Target, a four-helix bundle protein from Mangrovibacterium: MTTPDQINFRNEMKIRLRTFVLDLLKMTEQIPYSQESKTLKAQLIRSGSSVYANYRAACRARSRNEFFAKLSIVVEEADETEMWLDLLILSEISNNDQTKRLHNESLEILKIMATARKNSN

Starting minibinder, 63 residues: MRRFFSRRSYFRFRRRIERVIRALESSNSSSSKDSDDSGSSSGKRRKLLRILELLLEEIEAAL

Predicted complex (target, then binder):
């Protein structure tokens, strides 16, 4: 029961999430190496990549229950991604404009995904 | 608009934060460092650990 508007939204969202992951990779590449930055980078990239991967899986769901379950994972990983970006900024390990922009984007992604999950229940 | 959405999310964040703390402490323990040398990564490690510990307290208070 996917409408043309829903298909278009999902396609645009996949592009947005892919861009978000690529931008996370670019931003973290610029952080000076340390055990702290390496640890936070690993967590951030894992959770950010998971947002994209699980959203794609949600779009391929074969049942309403599978869609809701995958989207619930997306919301949790988006929430975690926002947290790691917040910690990079608060710790001053990475607090430049690029990092702050990505933090704001993670908040928007989280809001969008939480709303989509609520509407799919 | 930083909000945890469920108790499950709070538990998941706690577990992730605890793993990071363990990783940072294990690296320092491997070096067997007792010094409070804040020259570069050691100072940032202590700051990050303090922030993580405060965040854990906030999460525990919300549970």
């Amino acid at each position: 029961m996917t409408t043309p508007d829903q298909i278009n939204f999902r396609n645009e969202m996949k592009i947005r999430l892919r861009t978000f992951v690529l931008d996370l990779l670019k931003m973290t590449e610029q952080i000076p190496y340390s055990q702290e930055s390496k640890t936070l980078k690993a967590q951030l990239i894992r959770s950010g990549s998971s947002v994209y991967a699980n959203y794609r899986a949600a779009c391929r769901a074969r049942s309403r229950n599978e869609f809701f379950a995958k989207l619930s994972i997306v919301v949790e990983e988006a929430d975690e991604t926002e947290m790691w970006l917040d910690l990079l900024i608060l710790s001053e390990i990475s607090n430049n404009d690029q990092t702050k922009r990505l933090h704001n984007e993670s908040l928007e992604i989280l809001k969008i995904m939480a709303t989509a999950r609520k509407n799919s229940n | 608009m930083r909000r945890f959405f469920s108790r499950r999310s709070y538990f998941r964040f706690r577990r992730r934060i605890e793993r990071v703390i363990r990783a940072l402490e294990s690296s320092n323990s491997s070096s067997s460092k007792d010094s409070d040398d804040s020259g570069s990564s050691s100072g940032k490690r202590r700051k990050l650990l303090r922030i993580l510990e405060l965040l854990l307290e906030e999460i525990e208070a919300a549970l």

The target site is mostly helical. An acidic patch (Glu76, Glu77, Asp79, Glu80) adjoins a hydrophobic stretch (Leu40, Met83, Trp84, Leu87, Leu90). The binder's first helix brings arginines to the acidic patch, and both its helices lay nonpolar side chains along the hydrophobic stretch. All structures here, and all gains, losses and ties, are computed rather than measured.

## Trial 1

Problem: Does mutating binder leucine 24 to glycine and serine 41 to arginine weaken or strengthen predicted binding?

Solution: It weakens it, so the starting design remains the current lead. Binder Leu24 originally rests against target Gln35 and Glu36, while Ser41 grazes target Ser34 and Glu36. The variant cannot be placed reliably, so its contacts are unknown. Glycine may cost packing and helix stability, but neither mutation is tested alone.

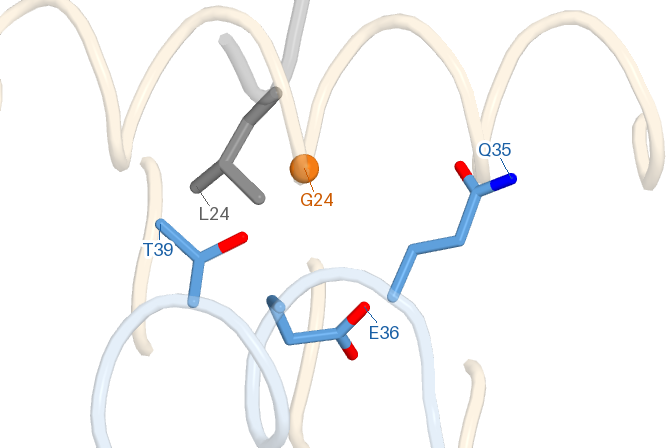
Leucine 24 to glycine, with the old side chain gray, the new residue orange, and target Gln35, Glu36 and Thr39 blue. Each close-up shows one of several predicted models, with close polar atoms joined by dashes; only those that persist from model to model count as bonds in the text.

## Trial 2

Problem: Determine whether predicted binding rises after mutating binder phenylalanine 13 to methionine.

Solution: Yes, it rises, and this becomes the current lead. In the first helix, Met13 keeps phenylalanine's contacts with target Asp79 and Glu80 and also reaches Met83. A flexible chain may fit this hydrophobic edge better than a rigid ring.

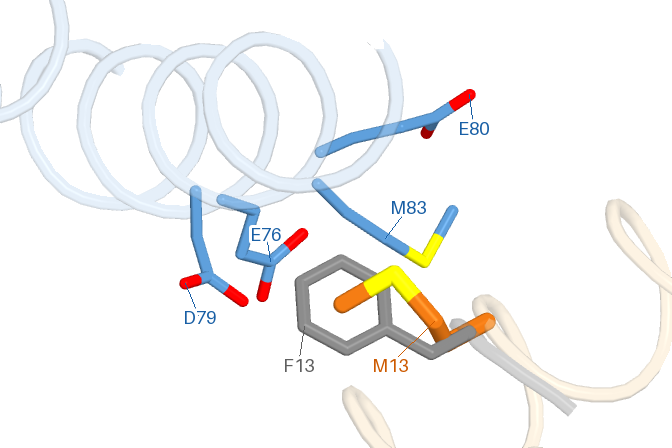
Phenylalanine 13 to methionine, with target Asp79, Glu80 and Met83.

## Trial 3

Problem: Would you expect mutating binder lysine 44 to isoleucine to destabilise the complex?

Solution: No, predicted stability stays about the same, and the mutation is not kept. Lys44, in the second helix, brushes target Glu92 and Ile93. Isoleucine settles against Ile93 without evident benefit.

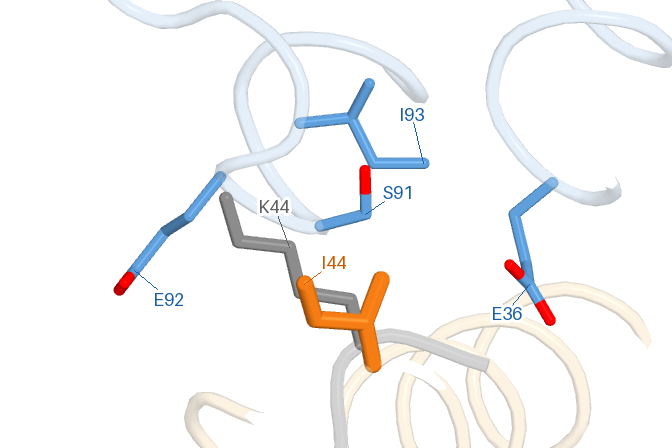
Lysine 44 to isoleucine, with target Glu92 and Ile93.

## Trial 4

Problem: Is mutating binder serine 9 to histidine expected to increase affinity?

Solution: Yes, a large increase is expected, and His9 joins the current lead. Serine, in the first helix, hardly reaches target Glu76. Histidine lies against it and hydrogen-bonds to target Asp79, which probably explains the gain. Binder Phe5 also meets Glu76, while Arg16 loses its packing against target Glu80.

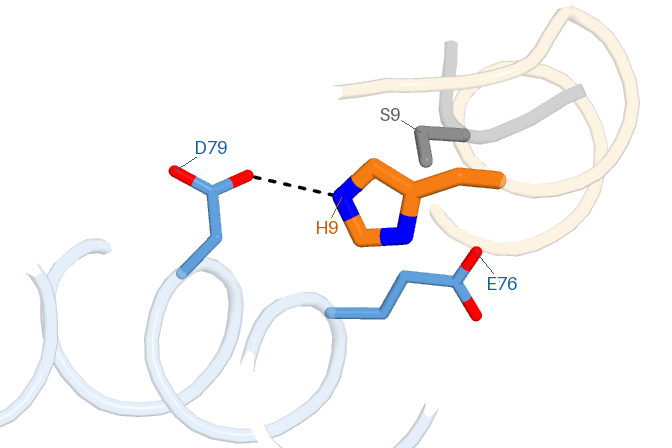
Serine 9 to histidine, with target Glu76 and Asp79.

## Trial 5

Problem: Assess whether mutating binder isoleucine 51 to alanine and leucine 55 to threonine damages predicted binding.

Solution: It doesn't; predicted binding improves, and both mutations are kept. In the second helix, position 51 retains target Leu90 but loses Ser91, and position 55 retains target Met83 but loses Leu87. Binder Lys47, Leu48 and Leu52 gain packing against target Glu92, Ile93 and Leu87 respectively, though Arg12 loses its salt bridge to target Glu76. Together, the smaller side chains may let the helix settle closer.

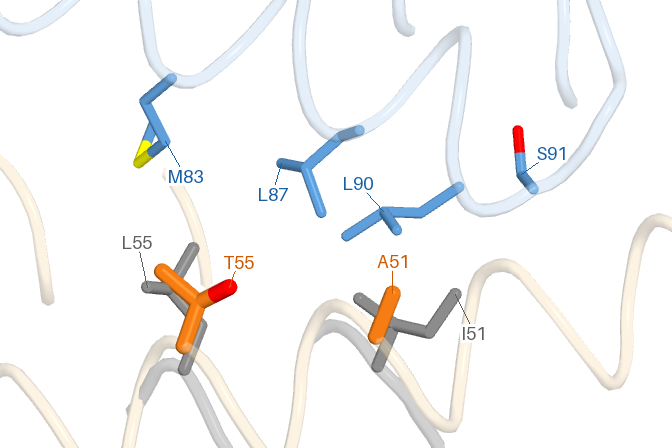
Isoleucine 51 to alanine and leucine 55 to threonine, with target Met83, Leu87, Leu90 and Ser91.

## Trial 6

Problem: Is the histidine 9 to arginine variant predicted to be the better binder?

Solution: No, it is predicted worse, so His9 stays. Arginine still lies against target Glu76, hydrogen-bonds to its backbone and forms a salt bridge with Glu80, but loses the Asp79 bond. Binder Arg12 switches from target Glu77 to Glu76, and Ala51 leaves target Leu90. Fit seems to matter more here than positive charge.

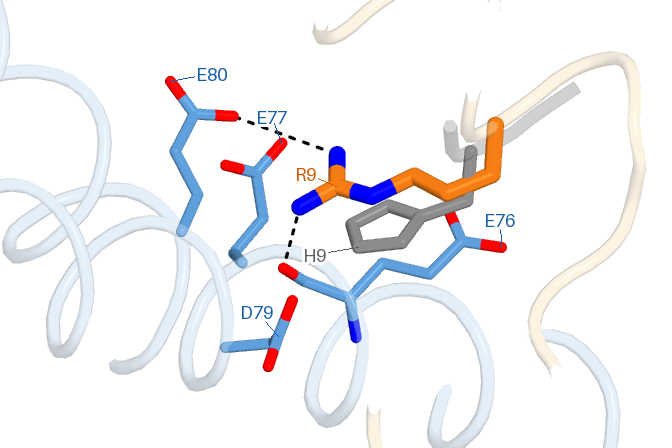
Histidine 9 to arginine, with target Glu76, Asp79 and Glu80.

## Trial 7

Problem: Does mutating binder leucine 24 to proline and arginine 45 to lysine weaken or strengthen modelled binding?

Solution: It weakens it greatly, and neither is kept. Pro24 loses target Glu36 and only skims Gln35, and binder Val20 loses target Gln43. Lys45 preserves arginine's packing and salt bridge with Glu36. Proline, a helix breaker, is the likelier cause, though it is not tested alone.

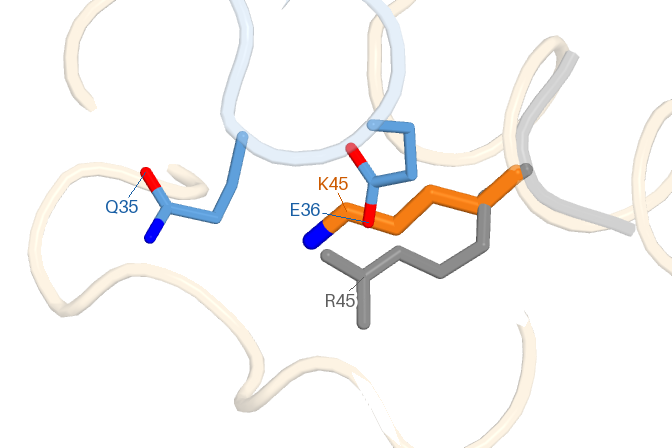
Arginine 45 to lysine, with target Gln35 and Glu36.

## Trial 8

Problem: Determine whether computed binding rises after mutating binder serine 35 to glycine and glycine 43 to arginine.

Solution: No, it stays flat, and the current lead stands. Neither loop position 35 nor second-helix position 43 makes lasting contact with the target, before or after.

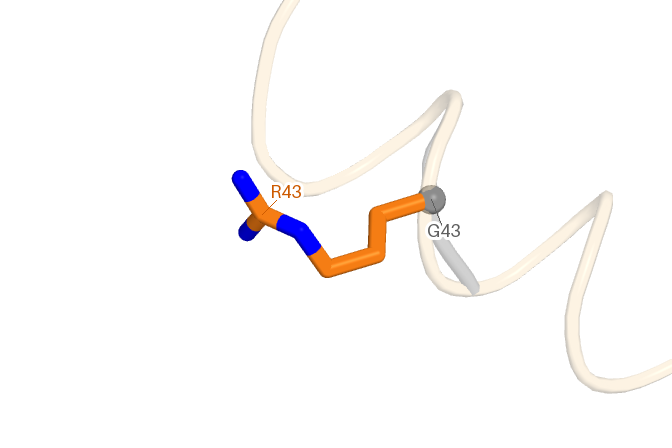
Glycine 43 to arginine, with no target residue near enough to draw.

## Trial 9

Problem: Would you expect mutating binder histidine 9 to glutamate to destabilise the complex?

Solution: Yes, strong destabilisation is predicted, so His9 stays. Glutamate still touches target Glu76 but loses the hydrogen bond to Asp79. Its negative charge sits close to Glu76, and repulsion probably deepens the loss.

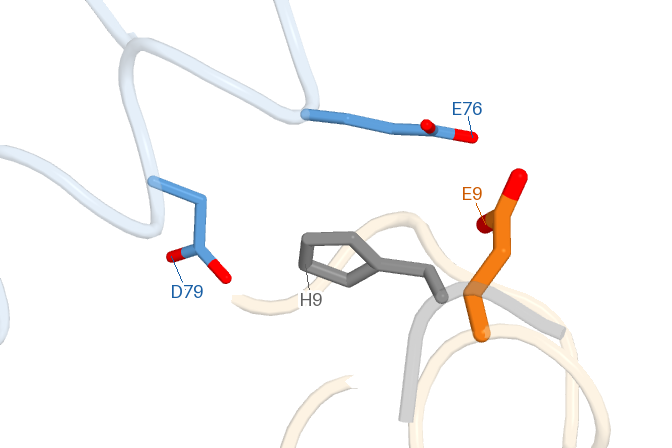
Histidine 9 to glutamate, with target Glu76 and Asp79.

## Trial 10

Problem: Is mutating binder methionine 1 to phenylalanine expected to increase affinity?

Solution: No; little change is expected, and Met1 stays. Either side chain at this loop end leans on target Leu110 and Lys111, so the ring finds no new partner.

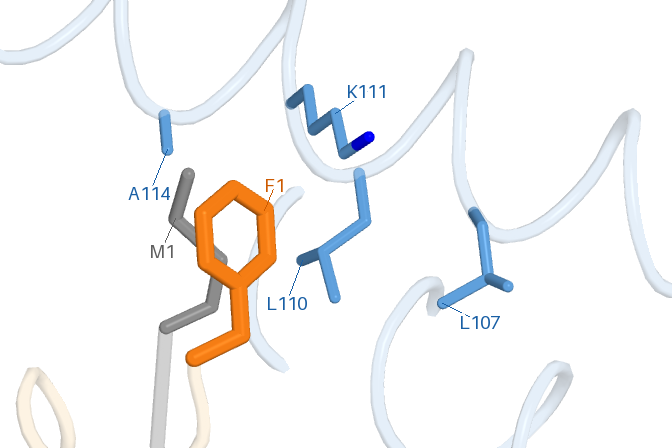
Methionine 1 to phenylalanine, with target Leu110 and Lys111.

## Trial 11

Problem: Assess whether mutating binder methionine 13 to leucine damages predicted binding.

Solution: It doesn't; predicted binding is steady, and Met13 stays. In the current lead, Met13 rests on target Met83 alone, while leucine touches both Met83 and Glu80. Either nonaromatic, hydrophobic chain appears adequate.

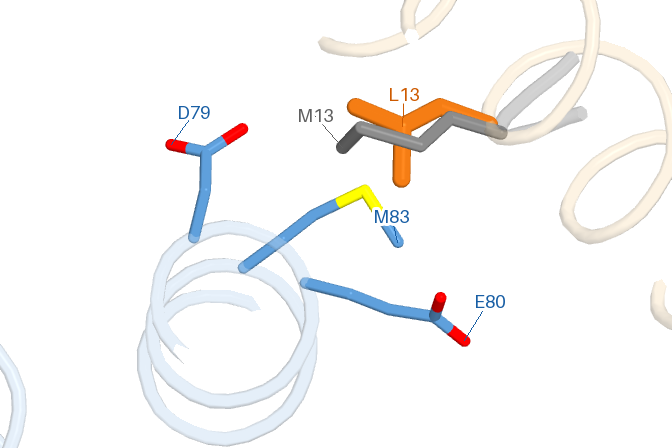
Methionine 13 to leucine, with target Glu80 and Met83.

## Trial 12

Problem: Is the variant with arginine 16 to glutamate and lysine 47 to tyrosine predicted to be the better binder?

Solution: No, it is predicted worse, and neither is kept. Binder Glu16 removes a positive charge near target Arg46 and hydrogen-bonds to Gln43, but gives up the Glu80 salt bridge. Binder Tyr47 still contacts target Ser91 and Glu92, without lysine's bridge to Glu92. Either lost bridge could contribute.

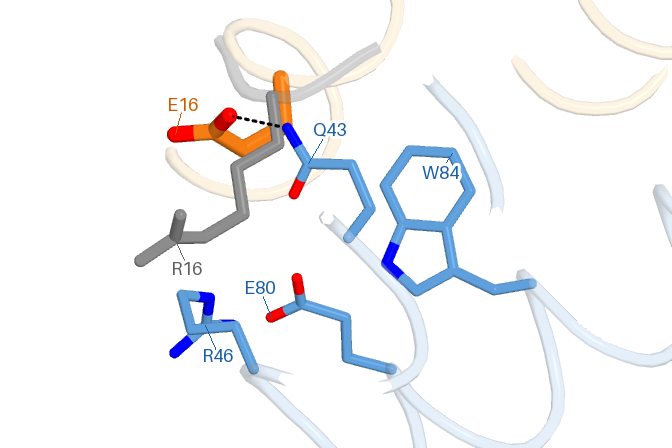
Arginine 16 to glutamate, with target Gln43, Arg46 and Glu80.

## Trial 13

Problem: Does mutating binder serine 41 to glycine weaken or strengthen predicted binding?

Solution: Neither; it is steady, and Ser41 stays. This second-helix serine only grazes target Glu36, so losing that touch apparently costs little.

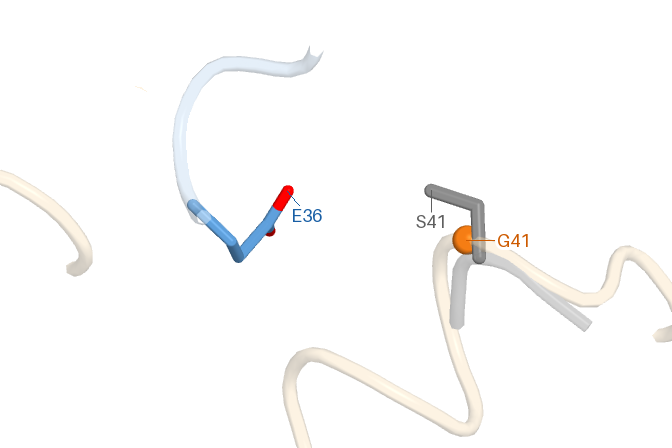
Serine 41 to glycine, with target Glu36.

## Trial 14

Problem: Determine whether modelled binding rises after mutating binder phenylalanine 5 to tyrosine and histidine 9 to glutamine.

Solution: No, it falls, and both are dropped. In the loop, Tyr5 adds a hydrogen bond to target Asp79 but loses Val75. Gln9 preserves histidine's Glu76 contact and Asp79 bond, while binder Ala51 loses target Leu90. Bonding to Asp79 seems insufficient by itself, and the contacts do not show which mutation is responsible.

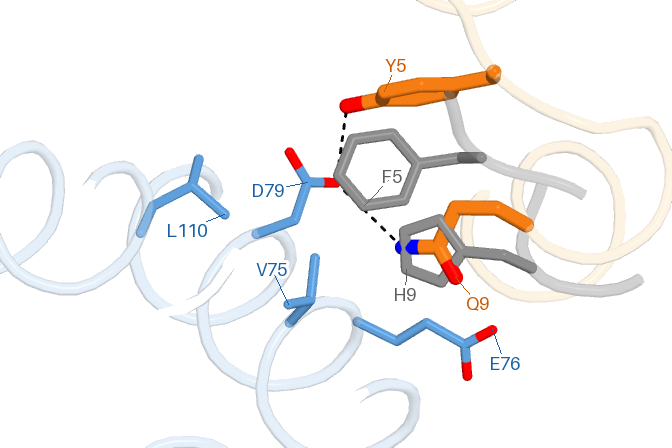
Phenylalanine 5 to tyrosine and histidine 9 to glutamine, with target Val75, Glu76 and Asp79.

## Trial 15

Problem: Would you expect mutating binder arginine 16 to lysine to destabilise the complex?

Solution: No, predicted stability is about the same, and Arg16 stays. Both residues sit near target Arg46 and form a salt bridge with Glu80, suggesting that either positive side chain serves.

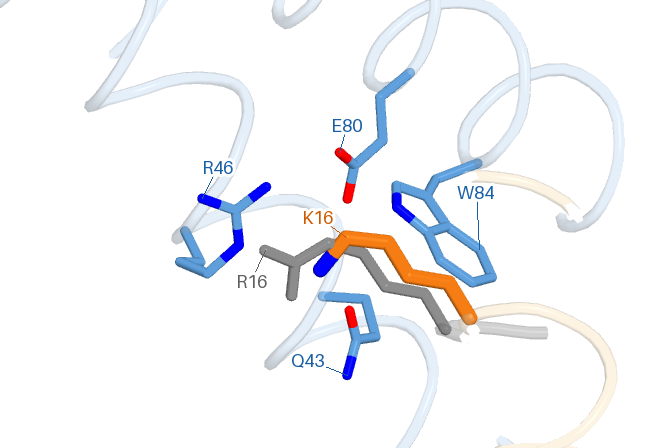
Arginine 16 to lysine, with target Arg46 and Glu80.

## Trial 16

Problem: Is mutating binder valine 20 to leucine expected to increase affinity?

Solution: No; little change is expected, and Val20 stays. This first-helix valine touches target Thr39, Gln43 and Trp84, whereas leucine keeps only Thr39. Gains elsewhere, including a hydrogen bond from binder Ser6 to target Glu76, may offset the losses.

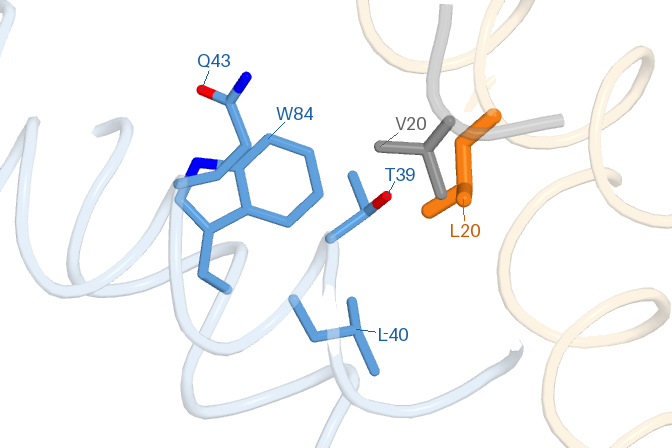
Valine 20 to leucine, with target Thr39, Gln43 and Trp84.

## The final design

The best design overall: MRRFFSRRHYFRMRRRIERVIRALESSNSSSSKDSDDSGSSSGKRRKLLRALELTLEEIEAAL

It carries phenylalanine 13 to methionine, serine 9 to histidine, isoleucine 51 to alanine and leucine 55 to threonine. It is predicted to bind far better than the start, with a confidently modelled interface.

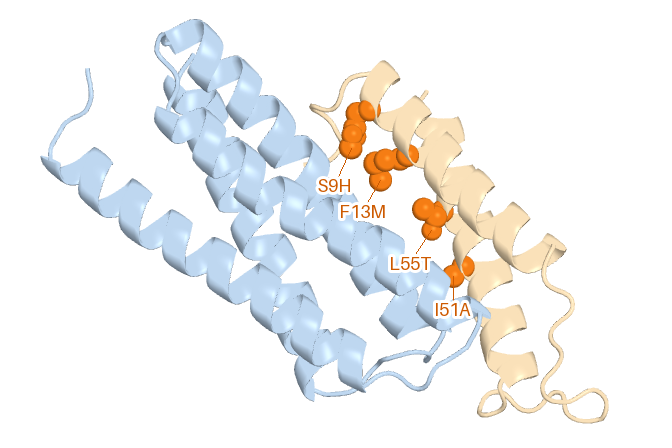
The final complex, with the target pale blue, the binder pale orange and the mutated side chains as orange spheres.

At the acidic patch, the predictions favor histidine at binder position 9, against target Glu76 and Asp79. Binder Arg12 bridges to target Glu77 and Glu80, and either arginine or lysine at 16 pairs with Glu80. At position 13, they favor methionine or leucine reaching target Met83.

Further along, nonpolar binder residues 17, 20, 24, 48 and 52 supply packing, while Arg45 and Lys47 pair with target Glu36 and Glu92. The smaller Ala51 and Thr55 are favored as a pair.

The predictions argue against arginine and especially glutamate at binder position 9. On the less certain evidence of paired mutations, they also discourage glycine or proline at 24, removing the positive charges at 16 and 47 together, and combining Tyr5 with Gln9.